# Nanobody mutations at a surface of a Ferrimonas methyltransferase

The site on the target, methyltransferase type 11 from Ferrimonas, posed a problem of mixed chemistry. Its strands, loops and helical surface placed leucines, valines and prolines among glutamines and other polar groups. A binder had to cover nonpolar surface without leaving those polar groups buried and unpaired.

Target sequence: MSEAVAECFGRAAAGYDQHATLQRRAAERLLQQARPAAQWLDLGTGTGYVARGLPAQQVLALDLALPMLQQAQCLGTPNPVCGDITALPVQASSVDGIAANLSLQWCRPLSETLPKLAKVIRPGGQLLATLPLAHTFPELQPLAQQGVLACNRFADEAGLSQVLSQSGWAEWQLTPFTEVVHFADVRTLLAHFKATGAHHSAQRQAGLRGRAWWRRLNDHLNQHRQAQGIPLTWQLVLVEATR

Starting nanobody sequence: QVQLVESGGGSVQAGGSLRLSCAASGNISSIKTVGWFRQAPGKEREGVAALIIAFGYPYYADSVKGRFTVSLDNAKNTVYLQMNSLKPEDTALYYCAALIKNGSIDLLSEELYDYWGQGTQVTVSA

Predicted starting complex, target first:
């Protein structure tokens, strides 16, 4: 991300740096698979990185977060629209492609979302999505098992294939990939974890947010520290589906 | 150059319906968004609805949401405003407008629009 882009962001997005790095790496994998077409929809566009890179004559860049869309507009993102990706007022068979970079994991029943997206795409059109997989965050798994943290559950590849097969997609390919993000300290890692929505907000925390909780968390995560900092491993999948 | 012609205005009683048409001609391939605006007597012109052409994606003012529907007929290069459950407060001169640049978050801002129709009158009696 260039210096000009960083200066364009308002103060509300100033702490987005580490999340933006992950988003950018996943986006580049997604964009490599995008076929040139007239109309693309970018779901969960954020600050518009994918939308600006799509090989499209027209892009609709949709997000719920108005501050993100204001940043996206500042950066020259086409057609930024505040809207709910679960309730798209888009005509059936009206777009050639849909991109969703680390954004569909918020739509908990993919079994409802993926059929709706298939109806929106023209026959032969593309869905390109990046999603976390069930085994993401191996560094956090022992803590989650002990009830120290609550993590959202994600589908595995078999579950994703089953949903796709039942959702009106003619063909699909799932390509797993790994991204490691490094943090200077545990506090920053936790902020990233919460900001990405990987934290299970519905699960009651243990109520053990005192010194013992913090020490256990800190000691465990610092055991993984590398030269670049404390790692958090994202196990991701690129979904390529054709209607 | 883009030319816009509204039609379909008229008088109806409260609770009634009207459909306005905005027919576009000229360099119509340049149109990115069509907006509908209205101006009641003694009031500022306000945005009512917009349609992002490439996607058929509608946008509505809160005051008309659920009552008005915007749509496109590509074959006729015409955008429609279907107005249902009309109220006396909907009485106004209705304009369509065309935006030839990529849209912005606030598609109901009249300052964004490049070309305007002449307007068609809608009168809703109690």
């Amino acid at each position: 991300m260039s210096e000009a882009v960083a200066e364009c962001f308002g103060r509300a997005a100033a702490g987005y740096d580490q999340h933006a790095t992950l988003q950018r790496r996943a986006a580049e994998r997604l964009l490599q698979q995008a076929r040139p077409a007239a109309q693309w929809l970018d779901l969960g566009t954020g600050t518009g990185y994918v939308a600006r890179g799509l090989p499209a004559q027209q892009v609709l860049a949709l997000d719920l977060a108005l501050p993100m869309l204001q940043q996206a507009q500042c950066l020259g993102t086409p057609n930024p629209v505040c809207g709910d990706i679960t309730a798209l007022p888009v005509q059936a068979s009206s777009v050639d492609g849909i991109a969703a970079n680390l954004s569909l994991q918020w739509c908990r029943p993919l079994s409802e979302t993926l059929p709706k997206l298939a109806k929106v795409i023209r026959p032969g059109g593309q869905l390109l999505a990046t999603l976390p997989l069930a085994h993401t965050f191996p560094e956090l798994q022992p803590l989650a098992q002990q009830g120290v943290l609550a993590c959202n559950r994600f589908a595995d590849e078999a579950g994703l294939s089953q949903v796709l097969s039942q959702s009106g997609w003619a063909e699909w390919q799932l390509t797993p990939f790994t991204e490691v993000v490094h943090f200077a300290d545990v506090r920053t890692l936790l902020a990233h974890f919460k900001a990405t929505g990987a934290h299970h907000s519905a699960q009651r925390q243990a109520g053990l947010r005192g010194r013992a909780w913090w020490r256990r968390l800190n000691d465990h995560l610092n055991q993984h520290r590398q030269a670049q900092g404390i790692p958090l491993t994202w196990q991701l999948v690129l979904v390529e589906a054709t209607r | 150059q883009v030319q816009l012609v509204e039609s379909g205005g008229g008088s109806v009683q409260a609770g009634g319906s009207l459909r306005l048409s905005c027919a576009a001609s000229g360099n119509i391939s340049s149109i990115k968004t069509v907006g509908w605006f209205r101006q009641a007597p003694g009031k500022e012109r306000e945005g009512v609805a917009a349609l992002i052409i490439a996607f058929g994606y509608p946008y509505y003012a809160d005051s008309v949401k659920g009552r008005f529907t915007v749509s496109l007929d590509n074959a006729k290069n015409t955008v429609y405003l279907q107005m249902n459950s009309l109220k006396p407060e909907d009485t106004a001169l209705y304009y369509c407008a065309a935006l030839i640049k990529n849209g912005s978050i606030d598609l109901l801002s009249e300052e964004l629009y490049d070309y305007w129709g002449q307007g068609t009158q809608v009168t809703v009696s109690a």

All structures and outcomes described here were computed, not measured in an assay. Residues are numbered sequentially along each chain, not by an antibody convention.

The starting nanobody engaged the target through two loops. CDR2 laid Ala54, Phe55, Tyr57 and Pro58 against the target's strands and an adjoining loop, while CDR3 brought Asn102, Gly103 and Ile105 to a helix and the segment following it. A script chose the mutations, and each variant was made from the best design so far, called the working design.

## 1. Binder positions 52 and 58

When isoleucine 52 to threonine and proline 58 to isoleucine were introduced into the starting design, predicted binding declined sharply. Ile52 had only grazed target Leu60, Asn79 and Val81, and Pro58 had rested on target Pro89. The variant could not be placed reliably on the target, so neither mutation could be singled out. Both were discarded.

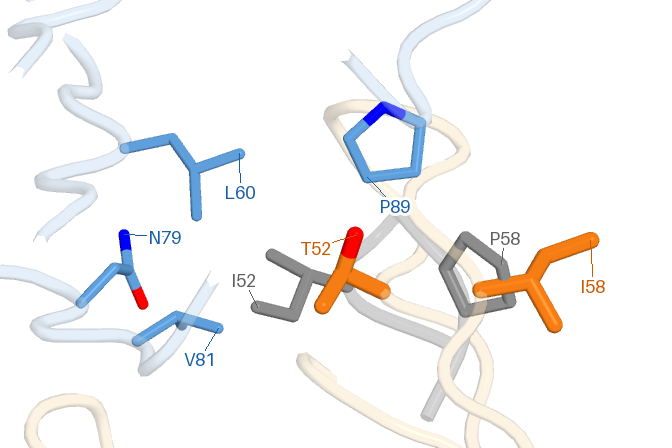
Isoleucine 52 to threonine and proline 58 to isoleucine, with old side chains in gray, new ones in orange, and target Leu60, Asn79, Val81 and Pro89 in blue. These views use one predicted model apiece and draw its polar contacts as dashes; the text goes by what most predictions agree on, which may be fewer bonds.

## 2. Binder positions 56 and 57

The variant carrying glycine 56 to arginine and tyrosine 57 to tryptophan was predicted to be a stronger binder than the starting design. Trp57 kept the tyrosine's contacts with target Leu60, Leu62, Val81, Pro89 and Val90 and added Leu88, while binder Phe55 gained target Leu41. Arg56 merely brushed target Pro89 and Gln91. The larger indole ring plausibly covered this nonpolar patch more fully, although neither mutation was tested alone. Both entered the working design.

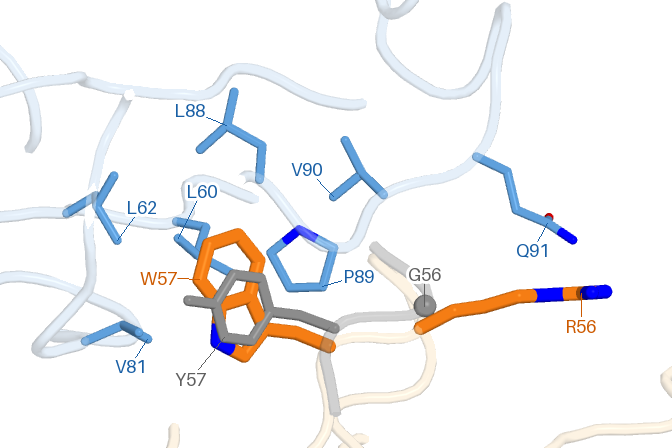
Glycine 56 to arginine and tyrosine 57 to tryptophan, with target Leu60, Leu62, Val81 and Leu88 through Gln91.

## 3. Binder positions 32 and 55

If lysine 32 to glycine and phenylalanine 55 to asparagine were introduced, binding was expected to weaken greatly. Lys32, in CDR1, had scarcely reached target Gln58, whereas Phe55 had lain against target Gln39, Trp40, Leu41, Gln58, Val59, Leu60 and Val95. No dependable complex emerged. A small polar amide was probably a poor substitute for that ring, though the glycine may also have unsettled CDR1. Neither mutation was kept.

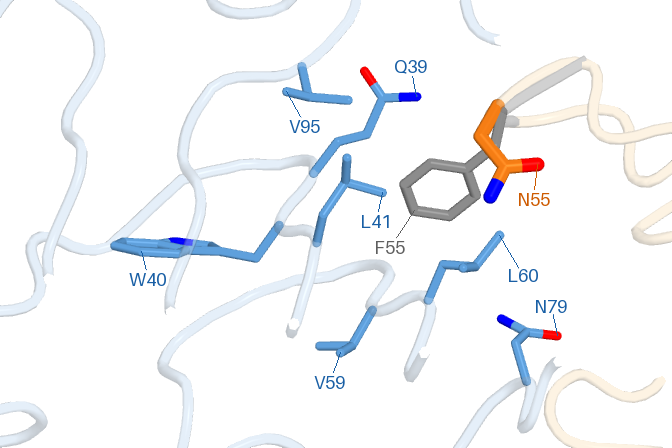
Phenylalanine 55 to asparagine, overlaid on the earlier design's pose, with target residues including Trp40, Leu41, Leu60 and Val95.

## 4. Binder positions 55 and 104

For phenylalanine 55 to tryptophan with serine 104 to histidine, the prediction was much poorer binding. Trp55 retained most of the phenylalanine's neighbours but lost target Leu41. His104, like the serine, only skimmed target Gln73 and Pro80, and the backbone hydrogen bond from binder Gly103 to target Asn79 disappeared. Either larger side chain could have shifted its loop, and the working design stayed unchanged.

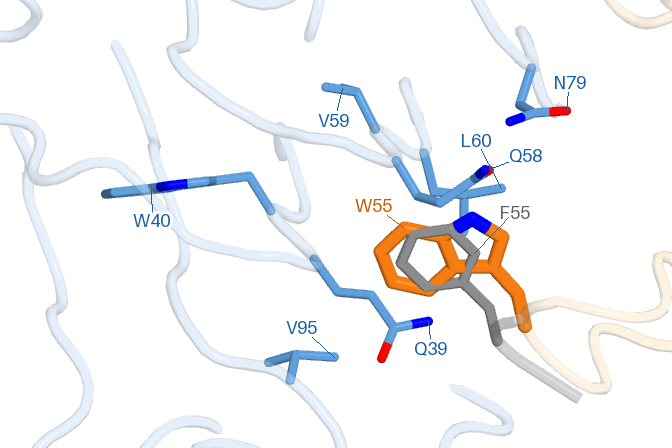
Phenylalanine 55 to tryptophan, with target residues including Gln39, Trp40, Leu60 and Val95.

## 5. Binder position 103

When glycine 103 to tyrosine was introduced, modelled binding fell steeply. The backbone hydrogen bond to target Asn79 was lost, and the new ring made only glancing contact with target Gln73 and Pro80. Glycine permits tight spacing and backbone angles that other residues disfavor, and CDR3 may have needed that freedom. Gly103 was retained.

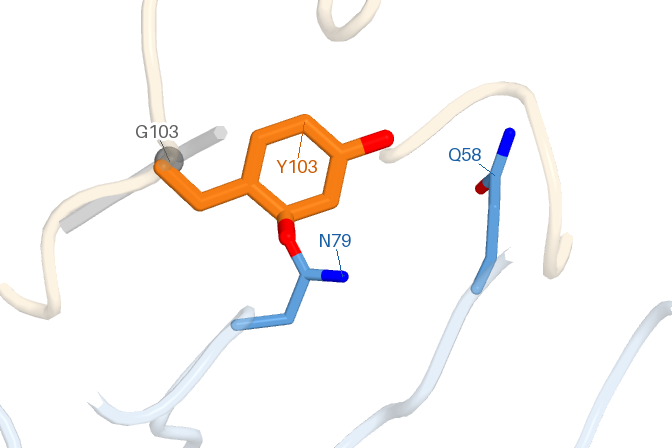
Glycine 103 to tyrosine, with target Gln58 and Asn79.

## 6. Binder positions 55 and 105

The variant combining phenylalanine 55 to valine with isoleucine 105 to proline was a far weaker predicted binder than the working design. Ile105 had contacted target Leu66, Leu69, Gln70, Gln73 and Pro80, with a backbone hydrogen bond to Gln73. Valine offers much less reach than phenylalanine, so the pair altered extensive contacts in both loops at once. Without a trustworthy bound structure, the contacts could not apportion the loss. The pair was dropped.

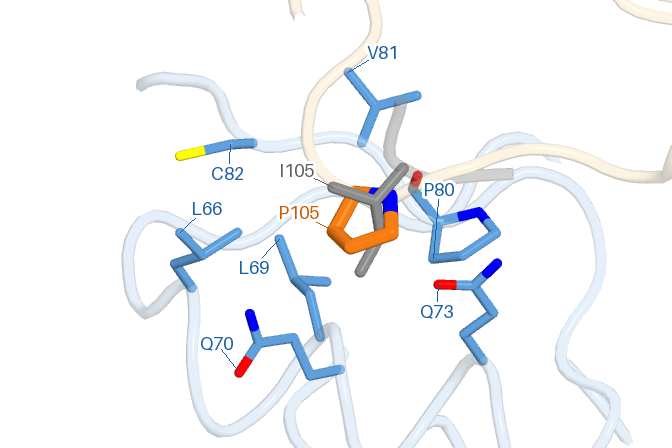
Isoleucine 105 to proline, with target residues including Leu66, Leu69, Gln70, Gln73 and Pro80.

## 7. Binder positions 105 and 107

If isoleucine 105 to proline was paired with leucine 107 to tyrosine, binding was expected to improve. Pro105 still lay against target Leu66, Leu69, Gln73 and Pro80, but gave up Gln70 and the hydrogen bond to Gln73. Where Leu107 had made no consistent contact, Tyr107 packed against target Pro80 and Val81 and hydrogen-bonded to the Pro80 backbone. Binder Asn102 gained hydrogen bonds to the backbone of target Thr77 and Asn79, while binder Gly103 lost its bond to Asn79.

Tyrosine can pair a backbone group while covering nonpolar surface, and proline may have stiffened the loop in a useful shape, but their contributions were not separated. The result also made Val55 the likelier liability in variant 6. Pro105 and Tyr107 were carried forward.

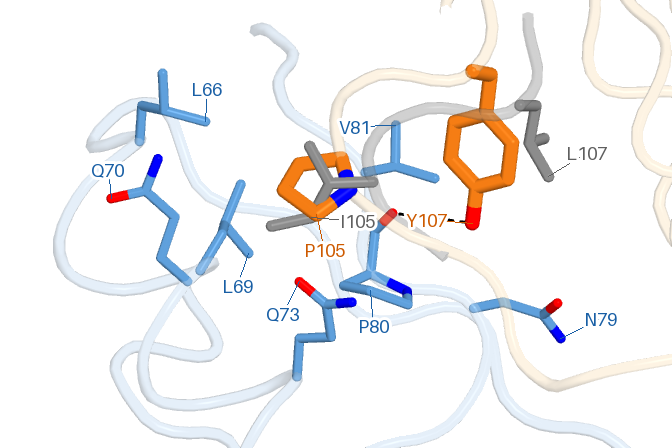
Isoleucine 105 to proline and leucine 107 to tyrosine, with target residues including Leu66, Leu69, Gln73, Pro80 and Val81.

## 8. Binder positions 103 and 105

Glycine 103 to leucine, together with the reversion of proline 105 to isoleucine, gave much worse predicted binding. Leu103 barely met target Gln73 and Pro80, just like the glycine, and Ile105 regained target Gln70 but lost Gln73. Binder Asn102 lost its hydrogen bonds to the target backbone, and Tyr107 no longer packed against target Pro80. These scattered losses suggested a change in CDR3 shape, which either mutation could have caused. Neither was adopted.

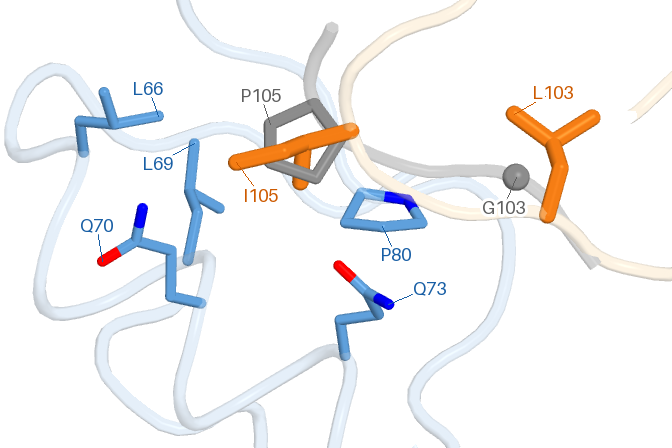
Glycine 103 to leucine and proline 105 to isoleucine, with target Leu66, Leu69, Gln70, Gln73 and Pro80.

## 9. Binder position 55

When phenylalanine 55 to tryptophan was introduced alone, computed binding dropped sharply. Trp55 touched the same target residues as Phe55, including Leu41, so the contacts did not explain the result. The bulkier ring may have fitted the same space less comfortably, which could also account for variant 4. Phe55 stayed.

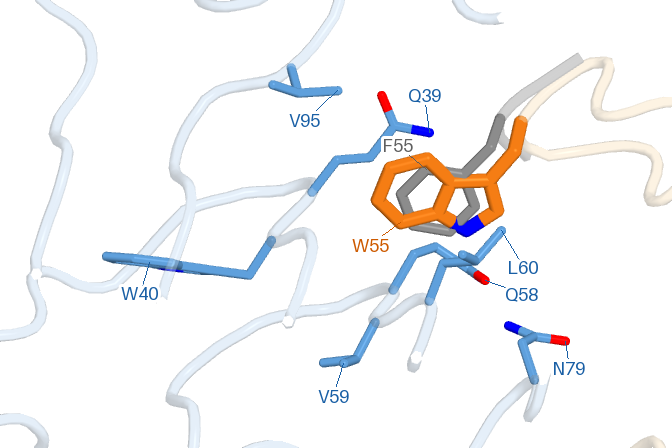
Phenylalanine 55 to tryptophan, with target residues including Gln39, Trp40, Gln58, Val59 and Leu60.

## 10. Binder position 59

As a variant of the working design, tyrosine 59 to glutamine was a stronger predicted binder. Tyr59 had grazed target Val81 and Cys82, and Gln59 grazed only Val81, so no new contact accounted for the gain. A flexible polar side chain may simply have been easier to accommodate at the interface rim. Gln59 joined the working design.

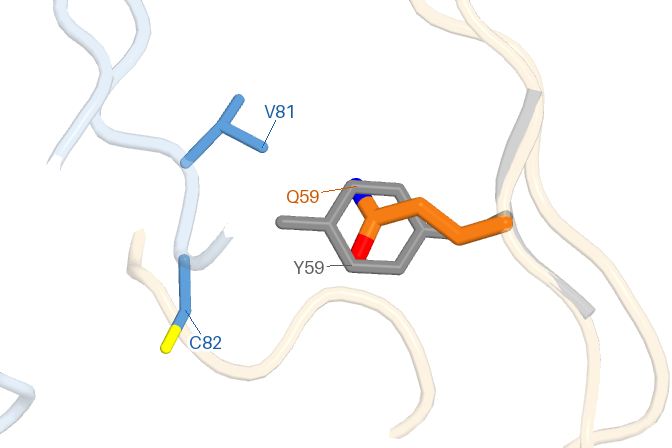
Tyrosine 59 to glutamine, with target Val81 and Cys82.

## 11. Binder position 58

If proline 58 to threonine was introduced, binding was expected to weaken. Thr58 did not maintain the proline's contact with target Pro89, and binder Phe55 lost target Leu41. New packing of binder Ile52 against target Asn79, and of binder Ser104 against target Gln73, did not compensate. Proline probably supplied both a nonpolar contact and a backbone restraint that positioned CDR2, and it was retained.

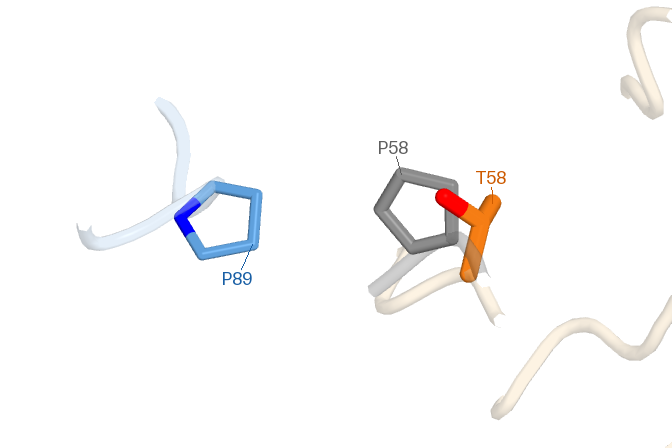
Proline 58 to threonine, with target Pro89.

## 12. Binder positions 58 and 104

For proline 58 to methionine with serine 104 to phenylalanine, the prediction was a large loss of binding. Phe104 settled against target Gln73, but binder Pro105 lost its contact with that residue. Met58 made no stable contact, and binder Phe55 again lost target Leu41. This echoed variant 11 and suggested that hydrophobicity alone could not replace proline, although Phe104 may have shared responsibility. Both mutations were discarded.

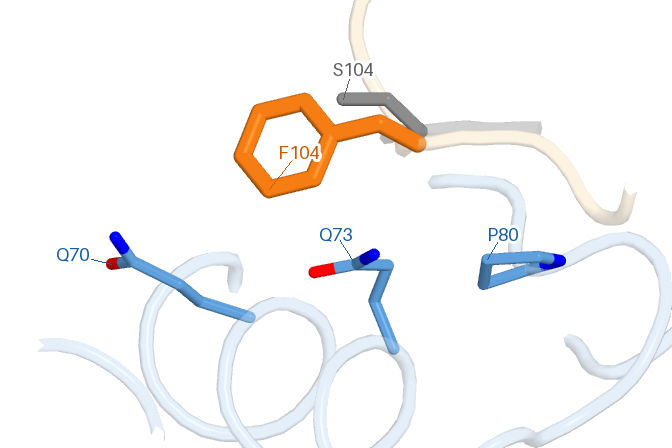
Serine 104 to phenylalanine, with target Gln70, Gln73 and Pro80.

## 13. Binder position 55

When phenylalanine 55 to leucine was introduced, predicted binding declined. Leu55 kept target Gln39, Leu41 and Val95 but lost Trp40, Gln58, Val59 and Leu60. The backbone hydrogen bond to target Gln39 passed from binder Ala54 to Leu55, and binder Ile52 now packed against target Leu60 and Asn79. Although nonpolar, leucine apparently could not span the strands as the flat phenyl ring did. The working design kept Phe55.

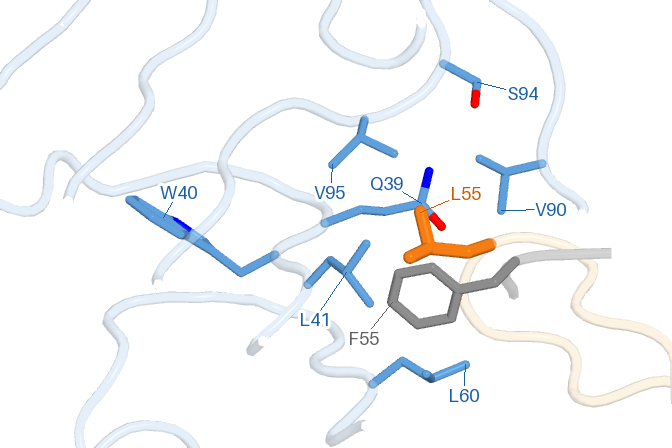
Phenylalanine 55 to leucine, with target residues including Gln39, Trp40, Leu41, Leu60 and Val95.

## 14. Binder position 52

The isoleucine 52 to serine variant was predicted to be a much weaker binder. It yielded no reliable bound arrangement, a result that the light contacts of Ile52 with target Leu60, Asn79 and Val81 did not explain. Variant 1 had also placed a small hydroxyl-bearing residue here, suggesting that isoleucine's nonpolar bulk supported the binding loops. Ile52 was kept.

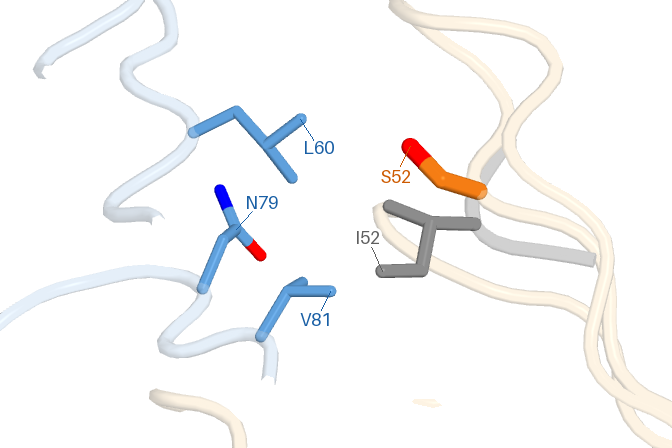
Isoleucine 52 to serine, with target Leu60, Asn79 and Val81.

## The final design and the preferences of the site

The best design was variant 10, which carried glycine 56 to arginine, tyrosine 57 to tryptophan, tyrosine 59 to glutamine, isoleucine 105 to proline and leucine 107 to tyrosine. It was predicted to bind far better than the starting nanobody, and its interface was modelled with confidence.

Final sequence: QVQLVESGGGSVQAGGSLRLSCAASGNISSIKTVGWFRQAPGKEREGVAALIIAFRWPQYADSVKGRFTVSLDNAKNTVYLQMNSLKPEDTALYYCAALIKNGSPDYLSEELYDYWGQGTQVTVSA

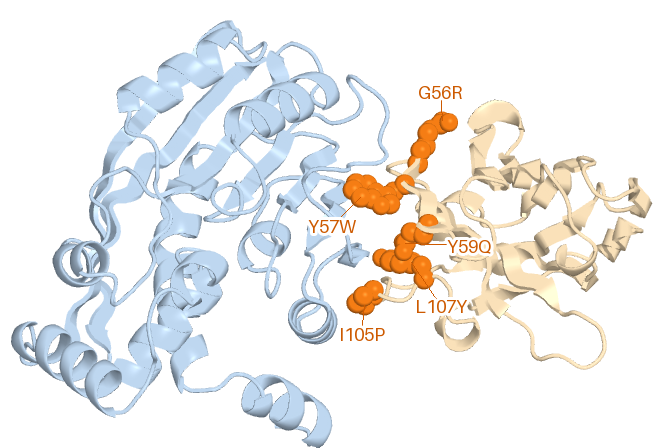
The final complex, with the target in pale blue, the binder in pale orange, and side chains that differ from the start as orange spheres.

In CDR2, the predictions favored aromatic rings matched to the target's nonpolar strand surface: phenylalanine at binder position 55 and tryptophan at 57, the latter tested only alongside Arg56. Beside them, Ala54 made a backbone hydrogen bond to target Gln39 and Pro58 rested on target Pro89. Isoleucine was preferred at 52 and glutamine at 59, despite their light contacts.

In CDR3, they favored Pro105 against the target helix together with Tyr107 over target Pro80 and Val81. Binder Asn102 and Tyr107 paired with the target backbone, and glycine was preferred at 103.

The predictions argued against larger or smaller replacements for Phe55, small polar residues at 52, loss of Pro58 and bulk at 103. Large rings at 104 appeared only in poorer variants, but were never tested alone.